# Building a Binder for an ArsR-Type HTH Domain

The target is the HTH arsR-type domain-containing protein from Desulfurococcaceae.

Target sequence: MSRREIDDVLLSKARVKILKKLLSKGEMNISQIIDETRLNYNTVVKHLEYLTNAGLVEELRLGRARVFRPNWLNPKVRVLEALLNELSLLEEGV

Starting binder: QRKEIKKFARLLLSYIKGFFFGEDDSEEVFKSLKKAFKKEDDEELKKAYEAFLDLAKALAKGDEEKIEENKQELLAALRALRKAQ

Folding the sequences together gives this model.
């Protein structure tokens, strides 16, 4: 499977796309997530609610701003980060 | 061997989608992992499959100590596999 095919499978879901950006950039507000993922507002909000309820992402309310980041206290998040990093390395090393 | 590494990567992606994101049936992916492990003849790749299966079992149980231990085993197996390239 080529690098493009692996990326297409991984990026075929909005949820995966959003989390990868958060893992890469740390903290993002909704506007930044929209810009980076090219997803519309309603889609981004829906998937952020899922990720937050699943314990993979946490939301910080800073006044009127909604800021999101990976939930690093959840050990599943550290495993997921490690697995995504290894997938990238396997793609490059092959 | 590159084809076999790509197959491993595809199964890992499918597992991530099923277990972490609720997309696919993670039990079906687990069955596919077992089949791939049994068919694999390359010792380094077989070790990677075994570590992956052990990690998946630990994740299903929520056993944090086993999760960390098996994660390290998988990373070590994948690192060894890359060096053999």

Nothing here was measured: the structures, and every judgment of better or worse binding, were computed with a structure prediction model.

## L13W and K17R

Both edits fell in the binder's helix 1. Leu13 had packed against the target's Leu87, while Lys17 had only grazed the target's Val9 and Ser12. With L13W and K17R in place, the binder was predicted to outbind the starting design, and it became the running best. Trp13 now covered target Leu84, Leu87 and Glu91, with a hydrogen bond to Glu91, and Arg17 packed on Ser12. The larger aromatic side chain probably helped by covering more of the surface, though the two edits were not separated.

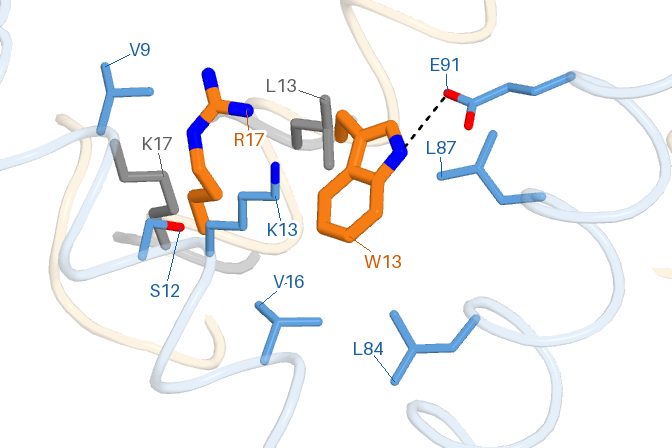
L13W and K17R near target Ser12, Leu84, Leu87 and Glu91, with the old side chains in gray, the new ones in orange and the target's residues in blue. These views use one predicted model apiece and draw its polar contacts as dashes; the description keeps to bonds found in a majority of the models.

## F20G, F21L and K71L

Two edits sat in the loop after helix 1 and one in helix 4. Phe20 had packed on target Lys76 and Leu80. Phe21 had packed on a group including Arg15, Leu19 and Leu51, and its backbone had hydrogen-bonded to Arg15 and Tyr50. Lys71 had lain against Val79. The comment attached to F20G, F21L and K71L was that, together, they were predicted to help binding, so all three were carried forward. Gly20 made only light contact, and Leu21 kept the backbone bond to Arg15. Leu71 reached target Val79, Ala82 and Leu83, where a nonpolar side chain plausibly suits nonpolar neighbors better than a charged one.

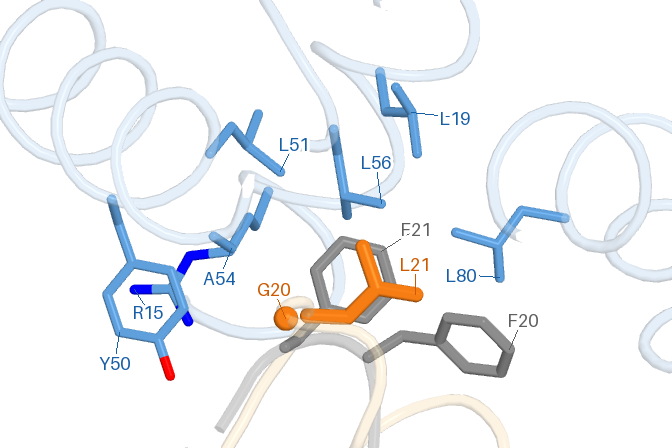
F20G and F21L beside target Arg15, Tyr50, Leu51, Leu56 and Leu80.

## F19K and E68Q

Phe19, near the end of helix 1, had packed on target Lys76, Val79 and Leu80. Glu68, in helix 4, had formed a salt bridge with the target's Arg78. Upon F19K and E68Q, the complex was predicted to form far less readily, and the running best stayed as it was. The binder shifted on the target, and neither new side chain kept a steady contact. A likely reason is that lysine's charge was a poor replacement for an aromatic ring beside Val79 and Leu80.

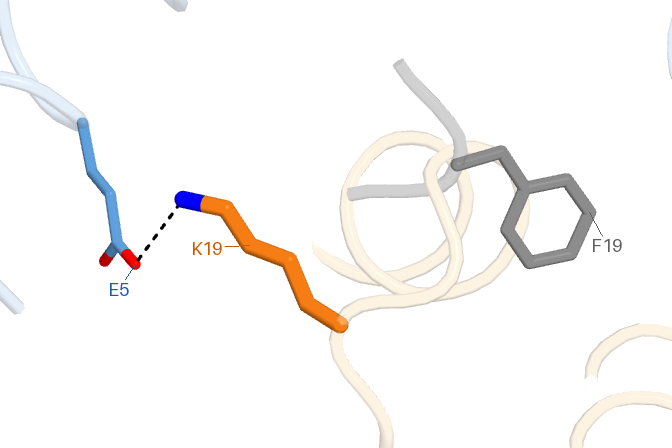
F19K near target Glu5, with the old binder laid onto the new pose.

## I16V, G22P and L71F

Ile16, in helix 1, had packed on target Leu80. Gly22, in the loop, had brushed Arg15 and Tyr50, and Leu71 had covered Val79, Ala82 and Leu83. The computed classification of this triple mutant was strongly affinity-reducing, so none of its edits was kept. Yet Val16 touched Leu80, Leu83 and Leu84, and Phe71 lost only Leu83. Pro22 still grazed Tyr50. These contacts do not explain so large a drop.

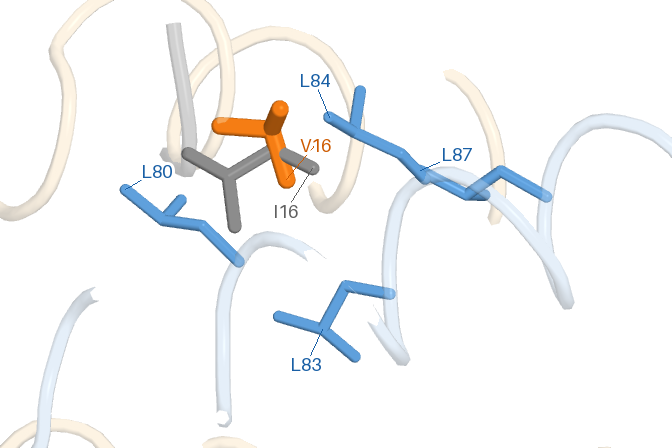
I16V near target Leu80, Leu83, Leu84 and Leu87, with the old binder laid onto the new pose.

## R2W, E68I and L75M

Arg2, at the start of helix 1, had packed on target Val94. In helix 4, Glu68 had paired with Arg78, and Leu75 had packed on Ala82 and Glu86. With R2W, E68I and L75M in place, the binder was predicted to underperform the running best by a wide margin, and it was set aside. The model did not settle on a reliable arrangement, so no new contacts can be described. One likely contributor is that uncharged isoleucine cannot form a salt bridge with Arg78.

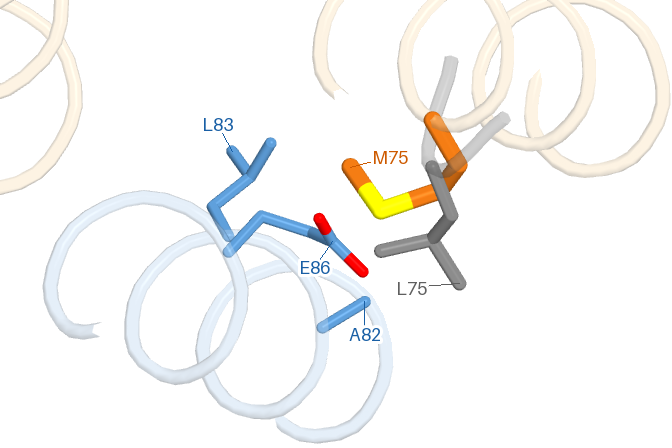
L75M near target Ala82, Leu83 and Glu86.

## L21E and L78E

Leu21, in the loop, had held target Arg15 through a backbone hydrogen bond. Leu78, in helix 4, had packed on Glu86. The comment attached to L21E and L78E was that they were predicted to hurt binding badly, and the running best was unchanged. Glu21 merely skimmed Asp8 and Arg15. Glu78 packed on Leu87 and Leu89 and hydrogen-bonded to the backbone of Leu89, but binder residues 2, 5 and 6 lost their packing on Leu90 or Val94. Placing a negative charge in the neighborhood of target Glu86 may have been unfavorable.

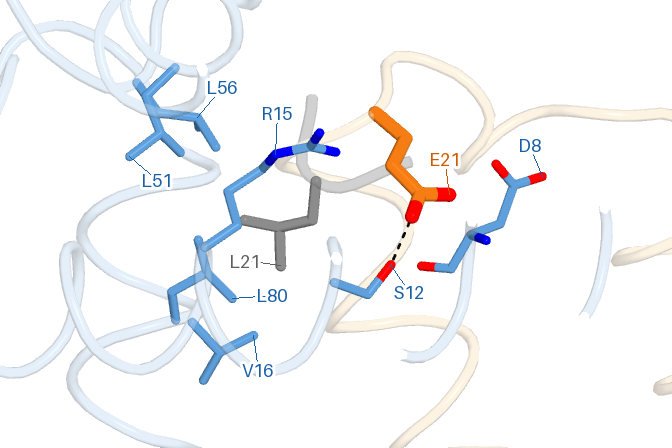
L21E near target Asp8, Arg15, Val16, Leu51 and Leu56.

## W13H, F19E and E23R

Trp13 had covered target Leu84, Leu87 and Glu91, and Phe19 had packed on Lys76, Val79 and Leu80. Glu23, in the loop, had no steady partner. Upon W13H, F19E and E23R, the complex was predicted to form far less readily, and the edits were dropped. No dependable pose emerged from which to read contacts. Two large aromatic side chains had given way to smaller, more polar ones, which probably suited the target's nonpolar residues less well.

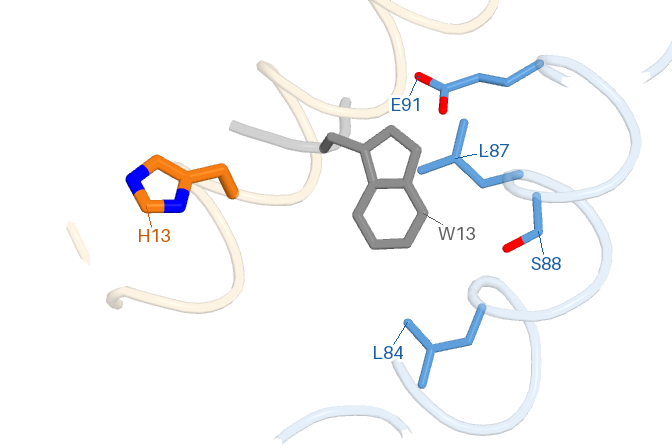
W13H near target Leu84, Leu87, Ser88 and Glu91, with the variant laid onto the earlier design's pose.

## L21M, L75W and L81W

Leu21 had supplied the backbone hydrogen bond to target Arg15, and Leu75 had packed on Ala82 and Glu86. Leu81, also in helix 4, had skimmed Leu90. This mutant's predicted classification was affinity-reducing, by a large margin, and the running best stood. The predicted placement was too uncertain to assign new contacts. Two tryptophans are much bulkier than the leucines they replaced, and may have been hard to accommodate.

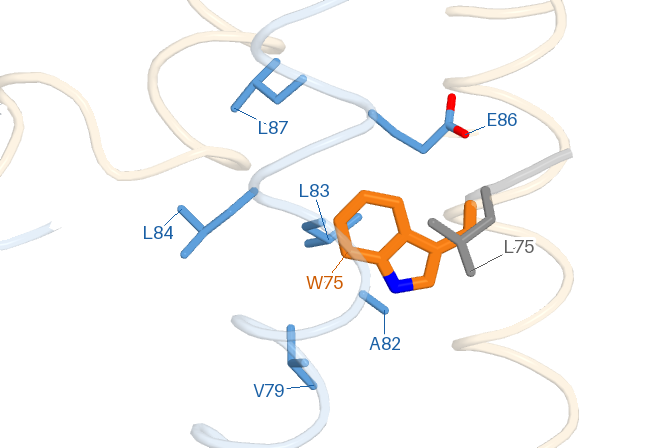
L75W near target Val79, Ala82, Leu83, Glu86 and Leu87, with the variant laid onto the earlier design's pose.

## W13F, G22K and L75D

Trp13 had packed on target Leu84, Leu87 and Glu91, with a hydrogen bond to Glu91. Gly22 had lightly touched Arg15 and Tyr50, and Leu75 had rested on Ala82 and Glu86. With W13F, G22K and L75D in place, the binder was predicted to fall far short of the running best, which was retained. Again the pose was too unsure to interpret. Asp75 would bring a negative charge toward the negative Glu86, a plausible part of the problem.

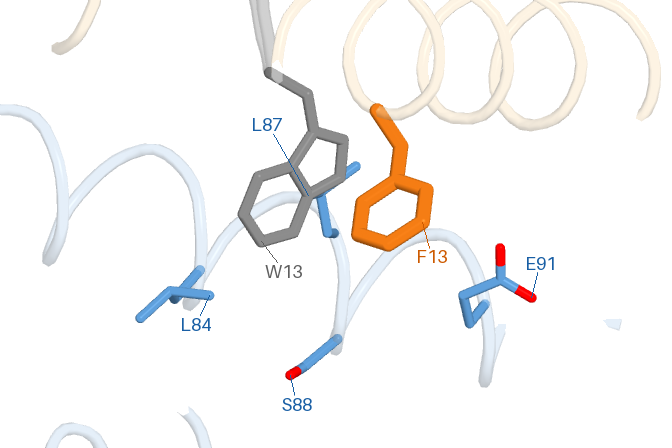
W13F near target Leu84, Leu87, Ser88 and Glu91.

## R10E and L78D

Arg10, in helix 1, had no steady contact with the target, while Leu78 had packed on Glu86. The comment attached to R10E and L78D was that the pair was predicted to hurt binding severely, so neither edit was kept. The model gave no trustworthy contacts for the new residues. As with L78E, a negative charge near target Glu86 may have been poorly tolerated.

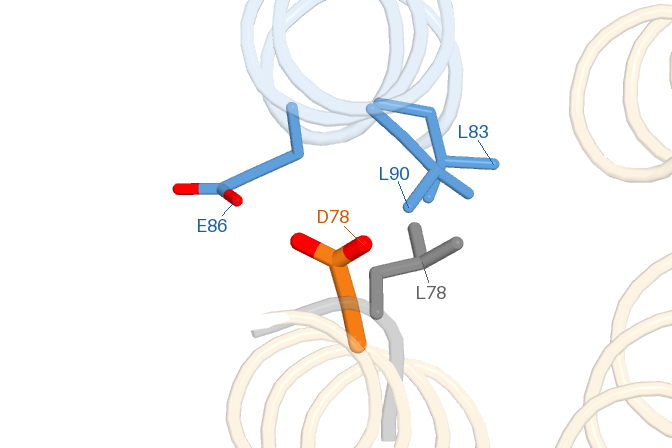
L78D near target Leu83, Glu86 and Leu90, with the variant laid onto the earlier design's pose.

## G20A, L59I and L71V

Gly20 had lightly touched several target residues, from Arg15 to Leu56. Leu59, in helix 3, had packed on Val79, and Leu71 on Val79, Ala82 and Leu83. Upon G20A, L59I and L71V, the complex was predicted to form far less readily, and the running best remained in place. Ala20 grazed only Tyr50 and Leu56, Ile59 had no steady contact, and Val71 kept just Val79. Valine's smaller side chain probably covered less of the target than leucine's.

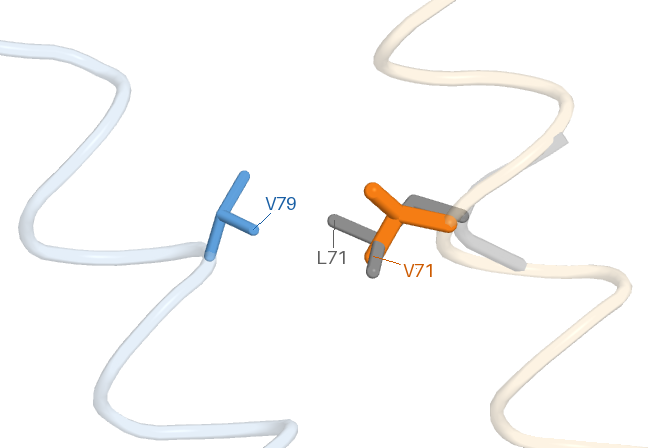
L71V near target Val79, with the old binder laid onto the new pose.

## G20Y and L55F

Gly20 had made only light contacts, and Leu55, in helix 3, had packed on target Val79. The G20Y, L55F mutant was classified by prediction as strongly affinity-reducing, and was not carried forward. Tyr20 packed on Lys76 and Leu80, and Phe55 on Leu83. Meanwhile, Phe19 lost its packing on Lys76 and Val79, and Ile16 lost Leu80. The bulky tyrosine may have crowded out its neighbors' contacts.

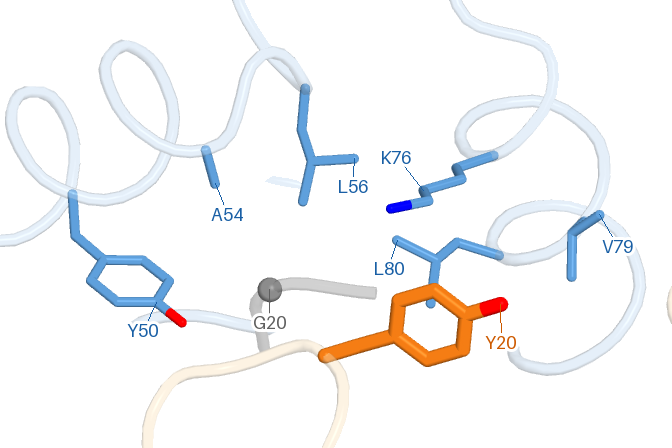
G20Y near target Tyr50, Ala54, Leu56, Lys76 and Leu80.

## I16W and F19W

Ile16 had packed on target Leu80, and Phe19 on Lys76, Val79 and Leu80. With I16W and F19W in place, the binder was predicted to do far worse than the running best, which was kept. Trp16 touched Leu80 and Leu87, and Trp19 touched Lys76 and Leu80. Farther away, Arg2 and Lys6 lost Val94, and Ile67 lost Pro75. The added bulk may have disturbed the fit of the binder as a whole.

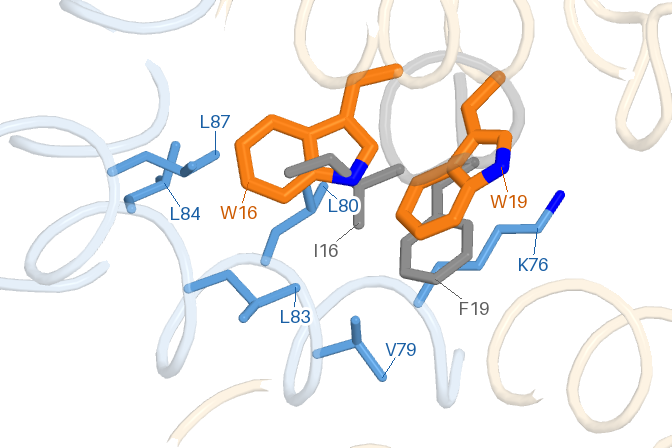
I16W and F19W near target Lys76, Val79, Leu80, Leu83 and Leu87.

## R10Y, R79E and R82M

Arg10 had no steady contact. In helix 4, Arg79 and Arg82 had both formed salt bridges with target Glu86, and Arg82 had also packed on Leu89 and Leu90. The comment attached to R10Y, R79E and R82M was that they were predicted to hurt binding greatly, so all three were discarded. No firm pose was available to show what replaced the lost contacts. The likely reason is charge: Glu79 would face Glu86 with the same sign, and neutral Met82 could not form a salt bridge.

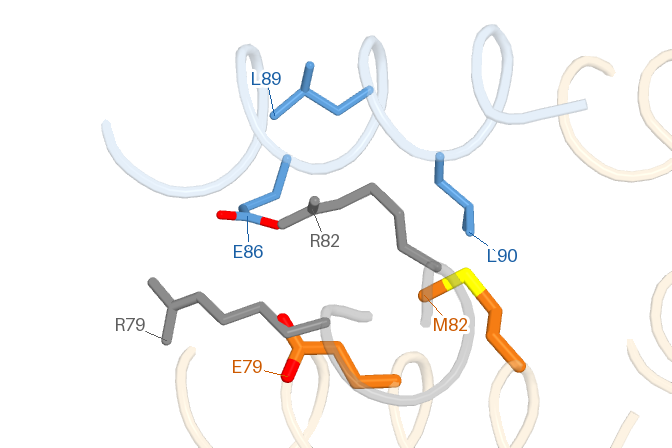
R79E and R82M near target Glu86, Leu89 and Leu90, with the variant laid onto the earlier design's pose.

## K39E and L59I

Lys39, in helix 2, had no steady contact with the target, and Leu59 had packed on Val79. Upon K39E and L59I, the complex was predicted to form more readily, and this design became the running best. Glu39 still had no target contact, and Ile59 stayed on Val79. Leu78 lost its packing on Glu86. The contacts do not account for the gain, and the edits were not tested apart.

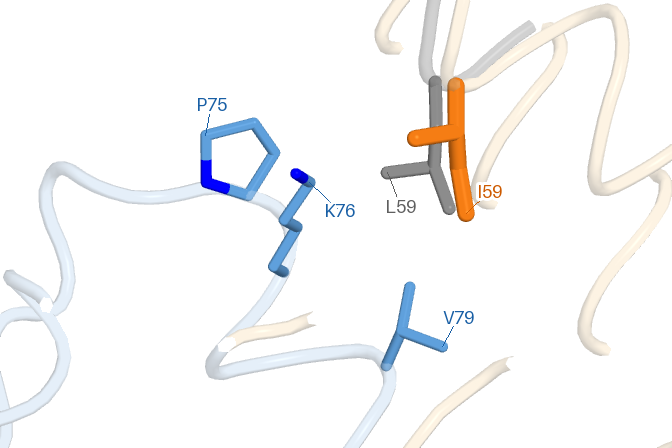
L59I near target Pro75, Lys76 and Val79.

## K3E and F30R

Neither Lys3, in helix 1, nor Phe30, in helix 2, had a steady target contact. The K3E, F30R mutant was classified by prediction as affinity-reducing, and the running best was left unchanged. Glu3 and Arg30 also stayed clear of the target. Elsewhere, Leu78 regained Glu86 while Ile16 lost Leu83, which does not clearly explain the result.

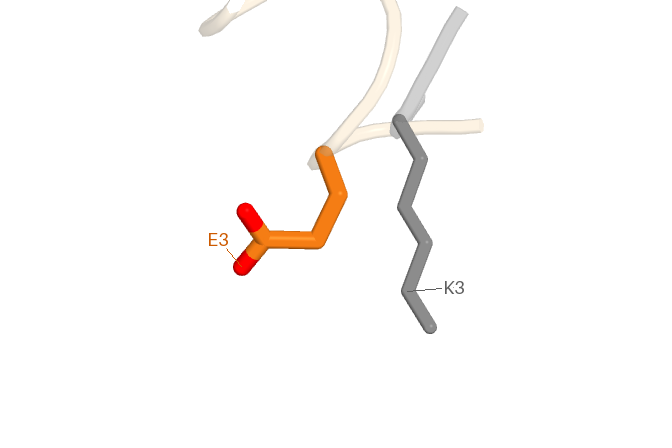
K3E, with no target residue close enough to be drawn.

## The overall best

The best design overall combined L13W, K17R, F20G, F21L, K71L, K39E and L59I. It was predicted to bind far better than the starting design, with a confidently modelled interface.

Final binder: QRKEIKKFARLLWSYIRGFGLGEDDSEEVFKSLKKAFKEEDDEELKKAYEAFLDLAKAIAKGDEEKIEENLQELLAALRALRKAQ

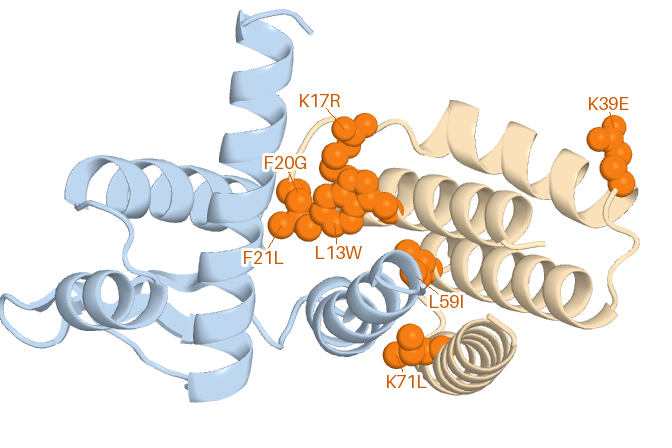
The whole final complex, with the target in pale blue, the binder in pale orange and the side chains that differ from the start as orange spheres.

## What this target wants from a binder

The predictions favor a nonpolar face on helix 1. Trp13 and Ile16 lie along target Leu80, Leu83 and Leu87, and Phe19 covers Lys76, Val79 and Leu80. Every replacement tried at these positions after Trp13 was in place scored far worse, whether polar, charged or simply a different size. In the loop, they favor Gly20 followed by Leu21, whose backbone holds Arg15.

On helix 4, the predictions favor leucines at 71, 75 and 78, and charges matched to the target: Glu68 for Arg78, and Arg79 and Arg82 for Glu86. They disfavor sets of edits that put negative charge at 75, 78 or 79, near Glu86. Position 59 can rest a leucine or isoleucine on Val79, but isoleucine's outcome varied with the accompanying edits.

Every design changed at least two residues, so these lessons describe patterns, not proven effects of single side chains. Positions 3, 30 and 39 are a further caution: they made no steady target contact, and the contacts cannot show whether or how they mattered.